Our target is a bacterial uroporphyrin-III C-methyltransferase. The site we care about is mostly helical surface, together with a short strand at the start of the chain and a loop at its end.

The target's sequence is: MALRVKRVYEEPGEDDGYRVLVDRVWPRGLSRERARLSEWRKELAPSGELRKWFGHRPERWEEFKERYRRELEESGGLEGLRELARRAERENVTLLFGAKDAEHNNARALAEFAAGGEP

Our binder is a nanobody, and it starts as: QVQLVESGGALVQPGGSLRLSCAASGFTFSNSFMRWYRQAPGKEREWVAGIITALNVISYEDSVKGRFTISRDDARNTVYLQMNSLKPEDTAVYYCAKIALRGGILSSDYWGQGTQVTVSS

A model of the two together, with the target as the first chain:
Amino acid sequence: MALRVKRVYEEPGEDDGYRVLVDRVWPRGLSRERARLSEWRKELAPSGELRKWFGHRPERWEEFKERYRRELEESGGLEGLRELARRAERENVTLLFGAKDAEHNNARALAEFAAGGEP
Amino acid sequence: QVQLVESGGALVQPGGSLRLSCAASGFTFSNSFMRWYRQAPGKEREWVAGIITALNVISYEDSVKGRFTISRDDARNTVYLQMNSLKPEDTAVYYCAKIALRGGILSSDYWGQGTQVTVSS
């Protein structure tokens, strides 16, 4: 019963549970059959503008998260994250992303929003 | 330096009520993700309730829905579990946990010492 983050190109596993793609654009080179998604939630993805602005630049990560959260709040998309977080109390839920950087991506950001304040 | 200290466990009669507290320190309590678990003798620890403050989400295990209420007081850095209509089956050590993201997984990384709840006829 966990919320998990995993790259969509990695092999699906039993522990993945409910598999949710959180990218706006379909992952290149991956068939729907091989992806084995439970759901595709485009409304949880950052805007195209924000994604282009971020441009895979780790130094922009903190501002990216702030702007992404704000987009979700303004669009009502944060309710979708709430639904997945409630589901994750009862079964494994895996947020899937296509980006190569496992530490600085939209799915990681969504999980961090649910985790709250760090250390 | 994360510390969680549970209190409020007691012996009560069936049908009775208790309020458990979990005092937290060593982290930013606002927006934290907190859970209550319980462990009965000879059983595995099981999830009871969760509160994700950053998302304003509250969830309960099916057998406690309608009887238990999780809440928090940010001024006191405390999570509560109000337990009503208690049954002998609710007898357990109750644990507070803080959820953290580690290795791409949101799971319980920090635990309190537990507080004993005994419901006896």

Numbering runs sequentially along each chain rather than by an antibody scheme. Every structure and outcome here is a computer model's view of the interface, and none is measured.

At the start, the binder's CDR2 lies against the target's L78, L81, R82 and R86. CDR1 and nearby framework residues meet target E89 and R90, while CDR3 pairs its backbone with the target's strand at L3 and V5. We make each variant from the best design so far, the template, and compare it with that template.

We begin with L106Y, in CDR3, which is predicted to bind far more weakly. Binder L106 makes a backbone hydrogen bond with target L3 and nestles against L3 and A115. With tyrosine, the model finds no convincing arrangement, which suggests that this nonpolar spot cannot take a large ring.

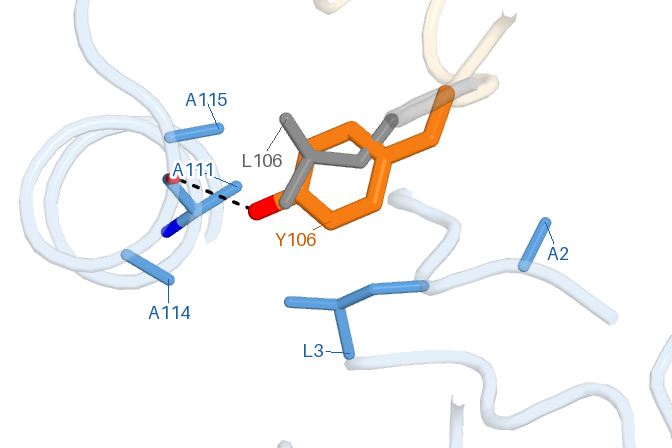
L106Y near target L3, A111 and A115, with the old side chain in gray, the new one in orange and target residues in blue. The close-ups each come from a single predicted structure, whose polar contacts are dashed; a bond that most other predictions lack is treated as absent in the text.

Next come S32I, A54E and L106F together, and predicted binding is much weaker. In the template, S32 grazes target A115, the A54 backbone hydrogen-bonds to target R69, and L106 holds the strand. The variant has no reliable placement. A ring at 106 is again a suspect, though any of the three could contribute.

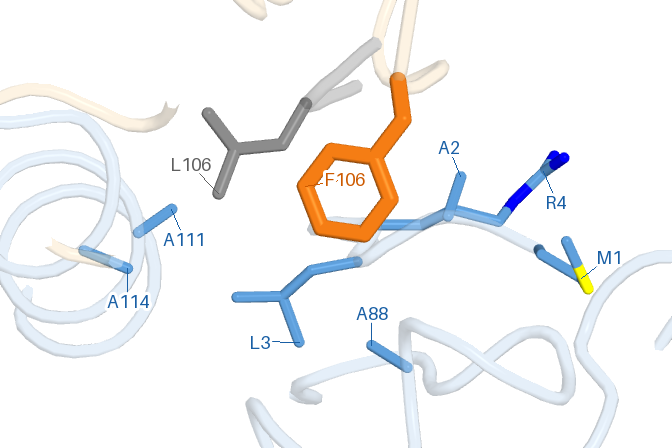
L106F near target L3, A88 and A114, with the variant laid onto the template's pose.

What about F33I, in CDR1? It is predicted to be very harmful. The phenylalanine rests against target E89, and with isoleucine the complex becomes uncertain. Perhaps a side chain that branches so near the backbone fits poorly here.

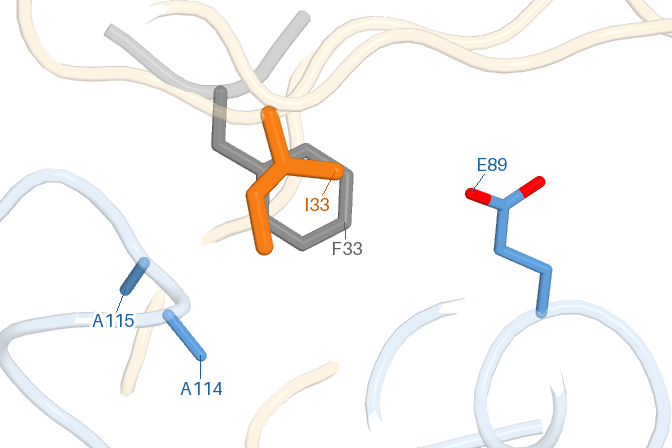
F33I beside target E89, A114 and A115.

Combining R35Y, I52W and L106W gives a variant predicted to bind far more weakly. Binder R35 forms a salt bridge with target E89, I52 touches target A114, and L106 sits against target L3 and A115. Three aromatic replacements plausibly crowd this face, but we have no trustworthy structure to check.

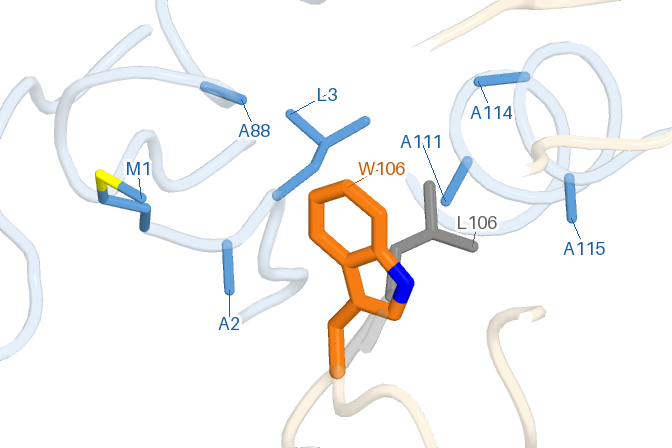
L106W near target L3, A111 and A115, with the variant overlaid on the template's pose.

Now take I52M, L55D and G104Y. The set is predicted to be strongly harmful, leaving the binding geometry unresolved. Besides altering the I52 contact with target A114, it puts a charge where L55 meets the nonpolar target residues L78, L81 and A114. It also adds a ring where G104 pairs with the backbone of target V5. Either could be costly.

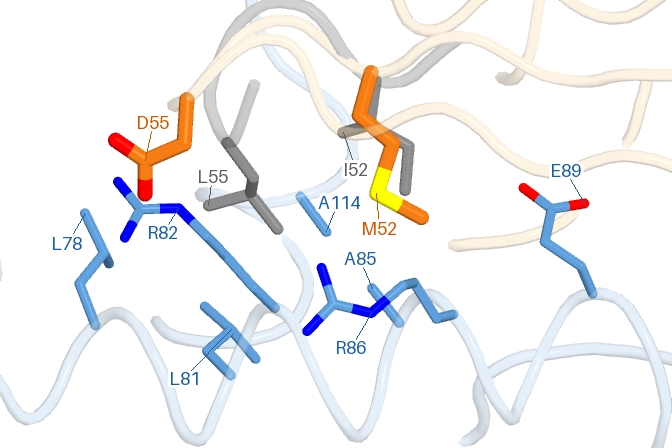
L55D and I52M near target L78, L81, E89 and A114, with the variant laid onto the template's pose.

With I99L, in CDR3, the nanobody is predicted to bind more tightly. The isoleucine only brushes target A115, and the leucine has no steady partner. Elsewhere, though, binder F33 gains contact with target A115, and binder L55 with target R82. The benefit may be indirect, through how the loops settle. This becomes our template.

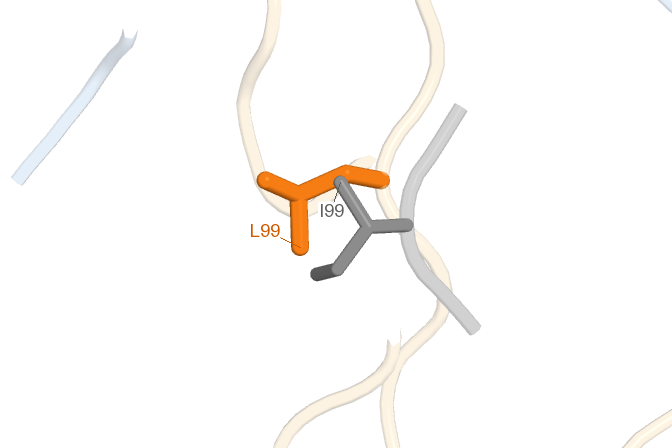
I99L, with no target residue close enough to be drawn.

V57Q, in CDR2, is predicted to weaken binding greatly. The valine lies against target R82 and R86, whereas the glutamine variant cannot be placed with confidence. Remember that arginine has a hydrocarbon stem beneath its charged tip. A compact nonpolar residue probably suits those stems better than a longer, polar one.

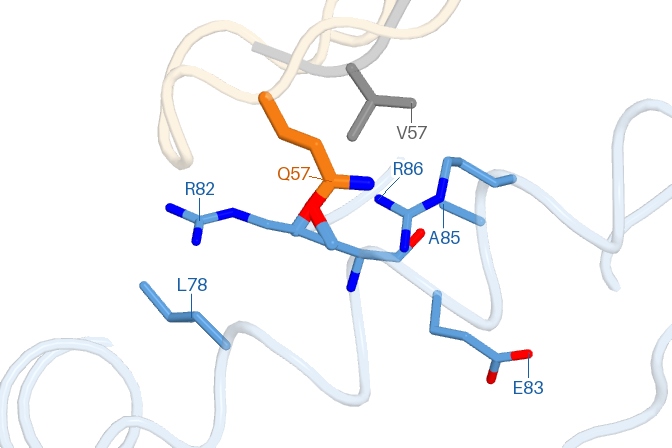
V57Q beside target R82, A85 and R86.

Put L55P, S59N and Y110V together, and we get much weaker predicted binding. Binder L55 fills the patch around target L81 and hydrogen-bonds through its backbone to R82. Binder S59 skims target R86 and E89, and Y110 leans on target P119. No dependable complex emerges. Proline may distort CDR2, but its effect is not isolated.

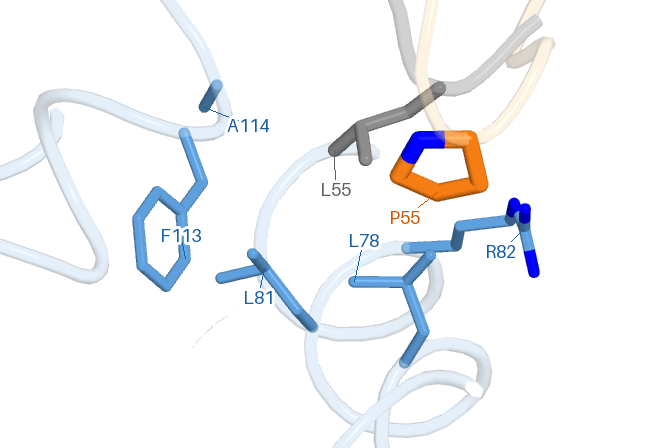
L55P near target L78, L81, R82 and A114, with the variant overlaid on the template's pose.

Back in CDR3, S108P is predicted to be helpful. Neither residue holds a steady contact with the target. Elsewhere, binder N31, R35 and W47 gain packing against target G116, E89 and R90, respectively, while the contacts that arrived with I99L drop away. Proline restricts the backbone, so it may steady a useful loop shape. The template now carries I99L and S108P.

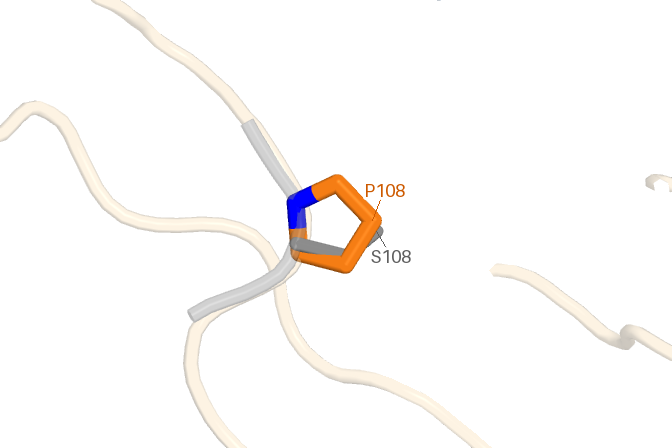
S108P, with no target residue near enough to show.

The combination of N31D, F33Y and L106Y is predicted to bind far more weakly. It changes the residues touching target G116, E89 and the patch of L3, A114 and A115, and the model cannot settle on a complex. Given its earlier result alone, L106Y may be enough to explain this.

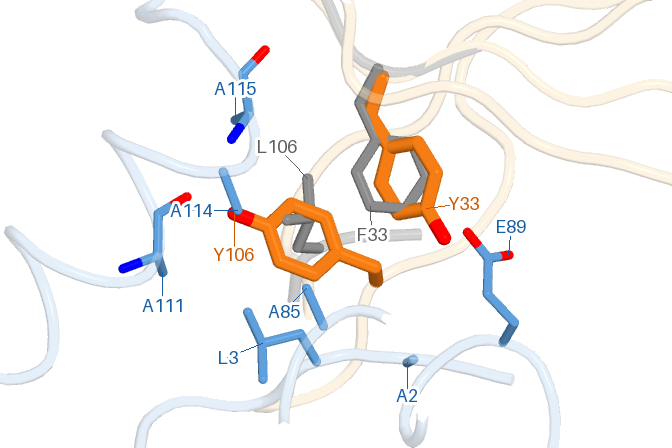
L106Y and F33Y near target L3, E89, A114 and A115, with the variant laid onto the template's pose.

How about S107N? It is predicted to bind more weakly. Both serine and asparagine make only glancing contact with target A2. Binder R35 and W47 lose packing against target E89 and R90, while binder F33 and S59 gain it against target A115 and E89. That trade does not clearly explain the result.

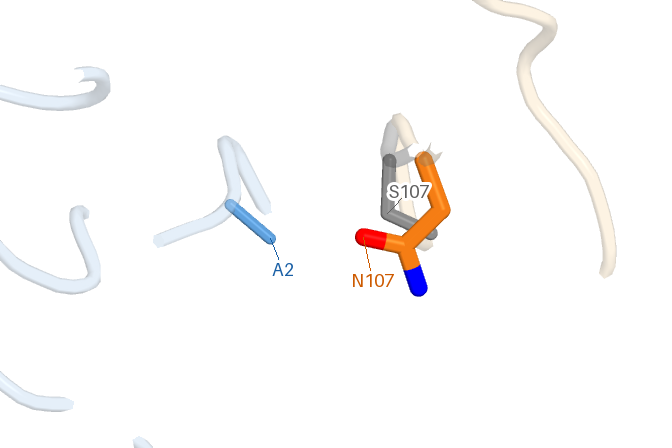
S107N beside target A2.

Nearby, I105Y is predicted to be very harmful. The isoleucine lies along target R4, between the binder residues that pair with the strand. The tyrosine variant yields no credible pose, so we can only infer that its larger side chain may disturb that pairing.

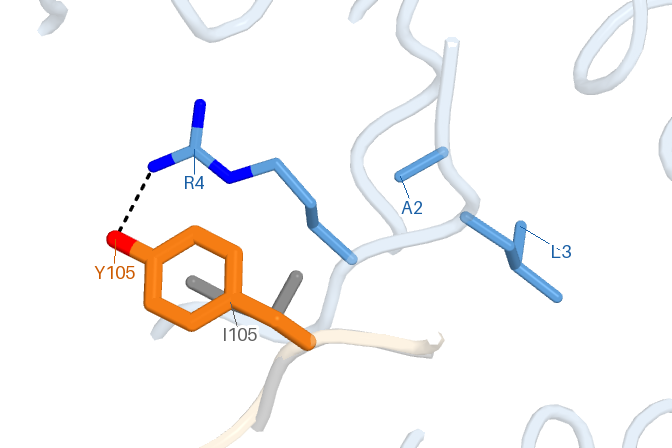
I105Y beside target A2, L3 and R4.

Now consider F33N, N56D and S59D, which together are predicted to bind more tightly. Binder residue 33 trades packing against target E89 for a hydrogen bond to the backbone of A114. D56 has no steady partner. Where serine made only light contact, D59 rests against target R86 and forms a salt bridge with R90, a sensible match for this arginine-rich helix.

Around them, binder I52 shifts from target A114 to E89, binder L55 regains packing against target R82, and binder K98 forms a salt bridge with target E118. Binder N31 lets go of target G116. We cannot divide the credit among the mutations, and all three join the template.

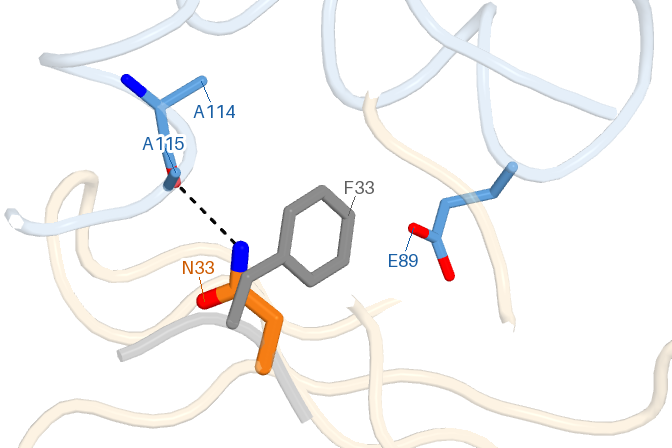
F33N beside target E89, A114 and A115.

T28R, in CDR1, is predicted to be harmless, with binding about the same. The threonine scarcely reaches target E118, and the arginine finds no lasting partner despite its opposite charge. This position seems peripheral, and we keep T28.

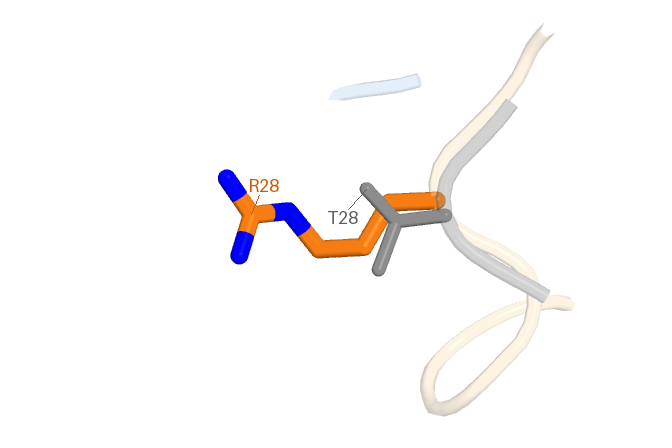
T28R, with no target residue within drawing distance.

Shorten a CDR2 side chain with L55V, and the nanobody is predicted to bind more weakly. Valine keeps the contacts with target L81 and R82, including the backbone hydrogen bond, but no longer reaches A114. Binder I52 and L101 also lose touch with target A85 and A115, respectively. Leucine's extra length appears to matter.

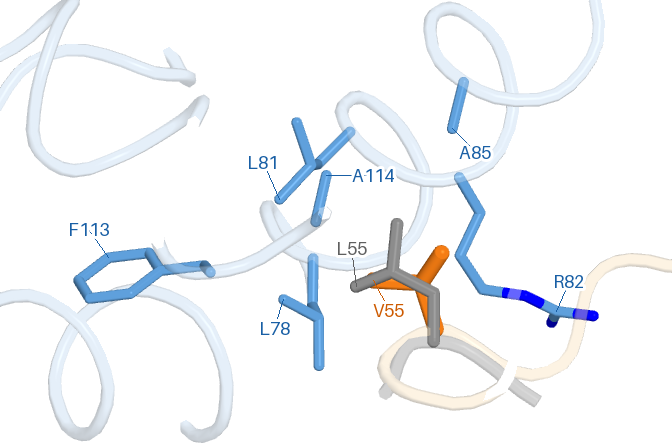
L55V among target L81, R82, A85 and A114.

For D59S, L99A and I105F together, predicted binding is far weaker. Binder S59 hydrogen-bonds to target E89 but gives up R86 and R90. Residue 99 goes from grazing target E89 to grazing A115, and F105 still lies along target R4. Binder N31 regains target G116, while binder R35 loses its hold on target M1 and E89. Losing the aspartate's salt bridge may contribute, but the causes are entangled.

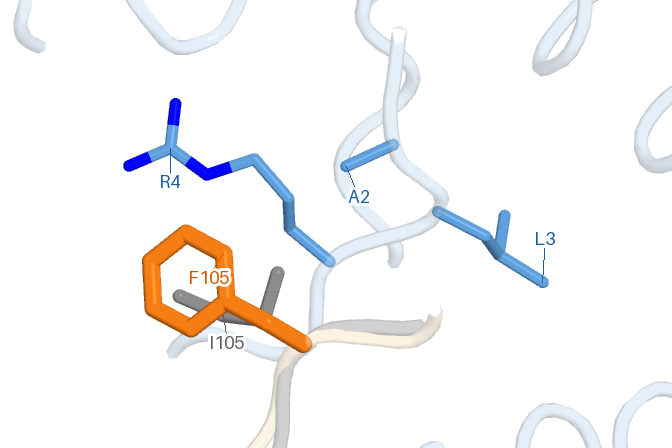
I105F beside target A2, L3 and R4.

What if we reverse a charge, with R35D? It is predicted to be harmless, leaving binding roughly unchanged. The arginine's salt bridge to target E89 and hydrogen bond to the M1 backbone disappear, and aspartate puts a like charge near E89. Binder I52 loses target A85 and E89, and binder S107 loses target A2. Yet binder Y37, L99 and L106 all pick up target M1, which may compensate. The template retains R35.

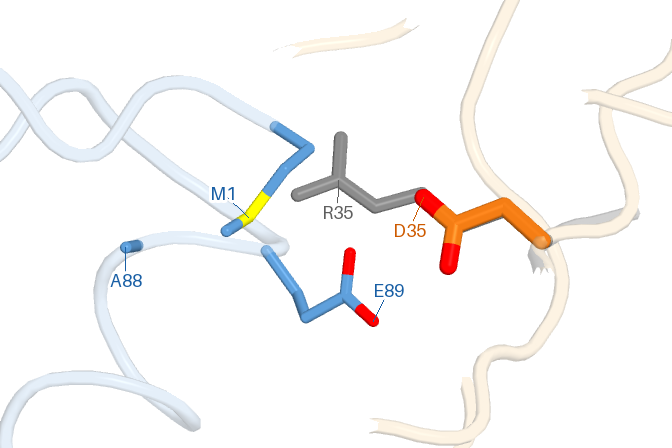
R35D near target M1, A88 and E89.

S32G, N33S and L55P together are predicted to be strongly harmful. Binder residue 32 touches the target only lightly, before and after. S33 keeps the hydrogen bond to target A114 and adds bonds to A115, and binder N31 bonds to the backbone of target G117. But P55 merely brushes target R82, losing leucine's packing and backbone hydrogen bond. Binder R35, W47 and I52 also shed contacts with target M1, R90 and E89. The losses apparently outweigh the gains in CDR1.

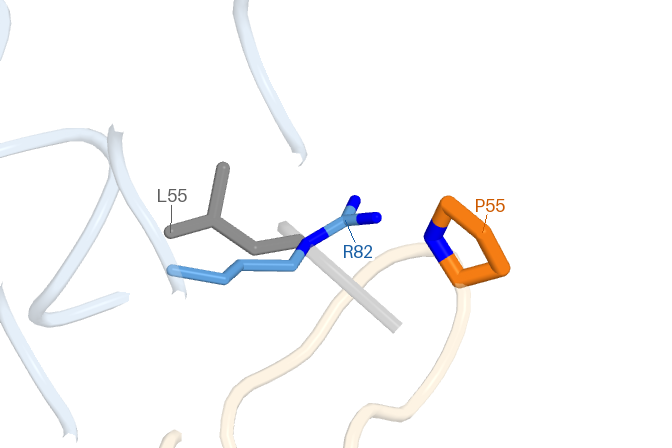
L55P beside target R82, with the template binder laid onto the variant's pose.

So the best design overall carries F33N, N56D, S59D, I99L and S108P. It is predicted to bind far more tightly than the start, with a confidently modelled interface.

Its sequence is: QVQLVESGGALVQPGGSLRLSCAASGFTFSNSNMRWYRQAPGKEREWVAGIITALDVIDYEDSVKGRFTISRDDARNTVYLQMNSLKPEDTAVYYCAKLALRGGILSPDYWGQGTQVTVSS

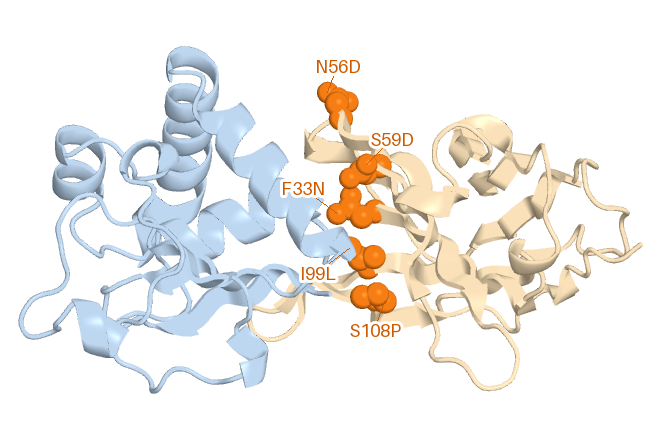
The whole final complex, with the target in pale blue, the binder in pale orange and side chains that differ from the start as orange spheres.

What, then, does this target want? The predictions favor aliphatic side chains of well-matched size in two regions. In CDR3, binder G104 and L106 pair with the target's strand, I105 lies along target R4, and the L106 side chain fits against target L3, A114 and A115. In CDR2, binder L55 spans target L81, R82 and A114, while V57 covers target R82 and R86.

Around these, the predictions favor polar partners: binder N33 for the backbone of target A114, D59 and D62 for target R90, and K98 for target E118, remembering that N33, D56 and D59 arrive as a group. Binder W47 and R35 meet target E89, though the R35 salt bridge appears replaceable. Leucine at binder position 99 and proline at 108 are favored too, probably for shaping the loop.

As for what to avoid in the binder, the predictions argue against tyrosine at 105 or 106, isoleucine at 33, glutamine at 57, asparagine at 107 and valine at 55. Other rings at 105 or 106, and proline or aspartate at 55, are suspect as well, though we see them only alongside other mutations.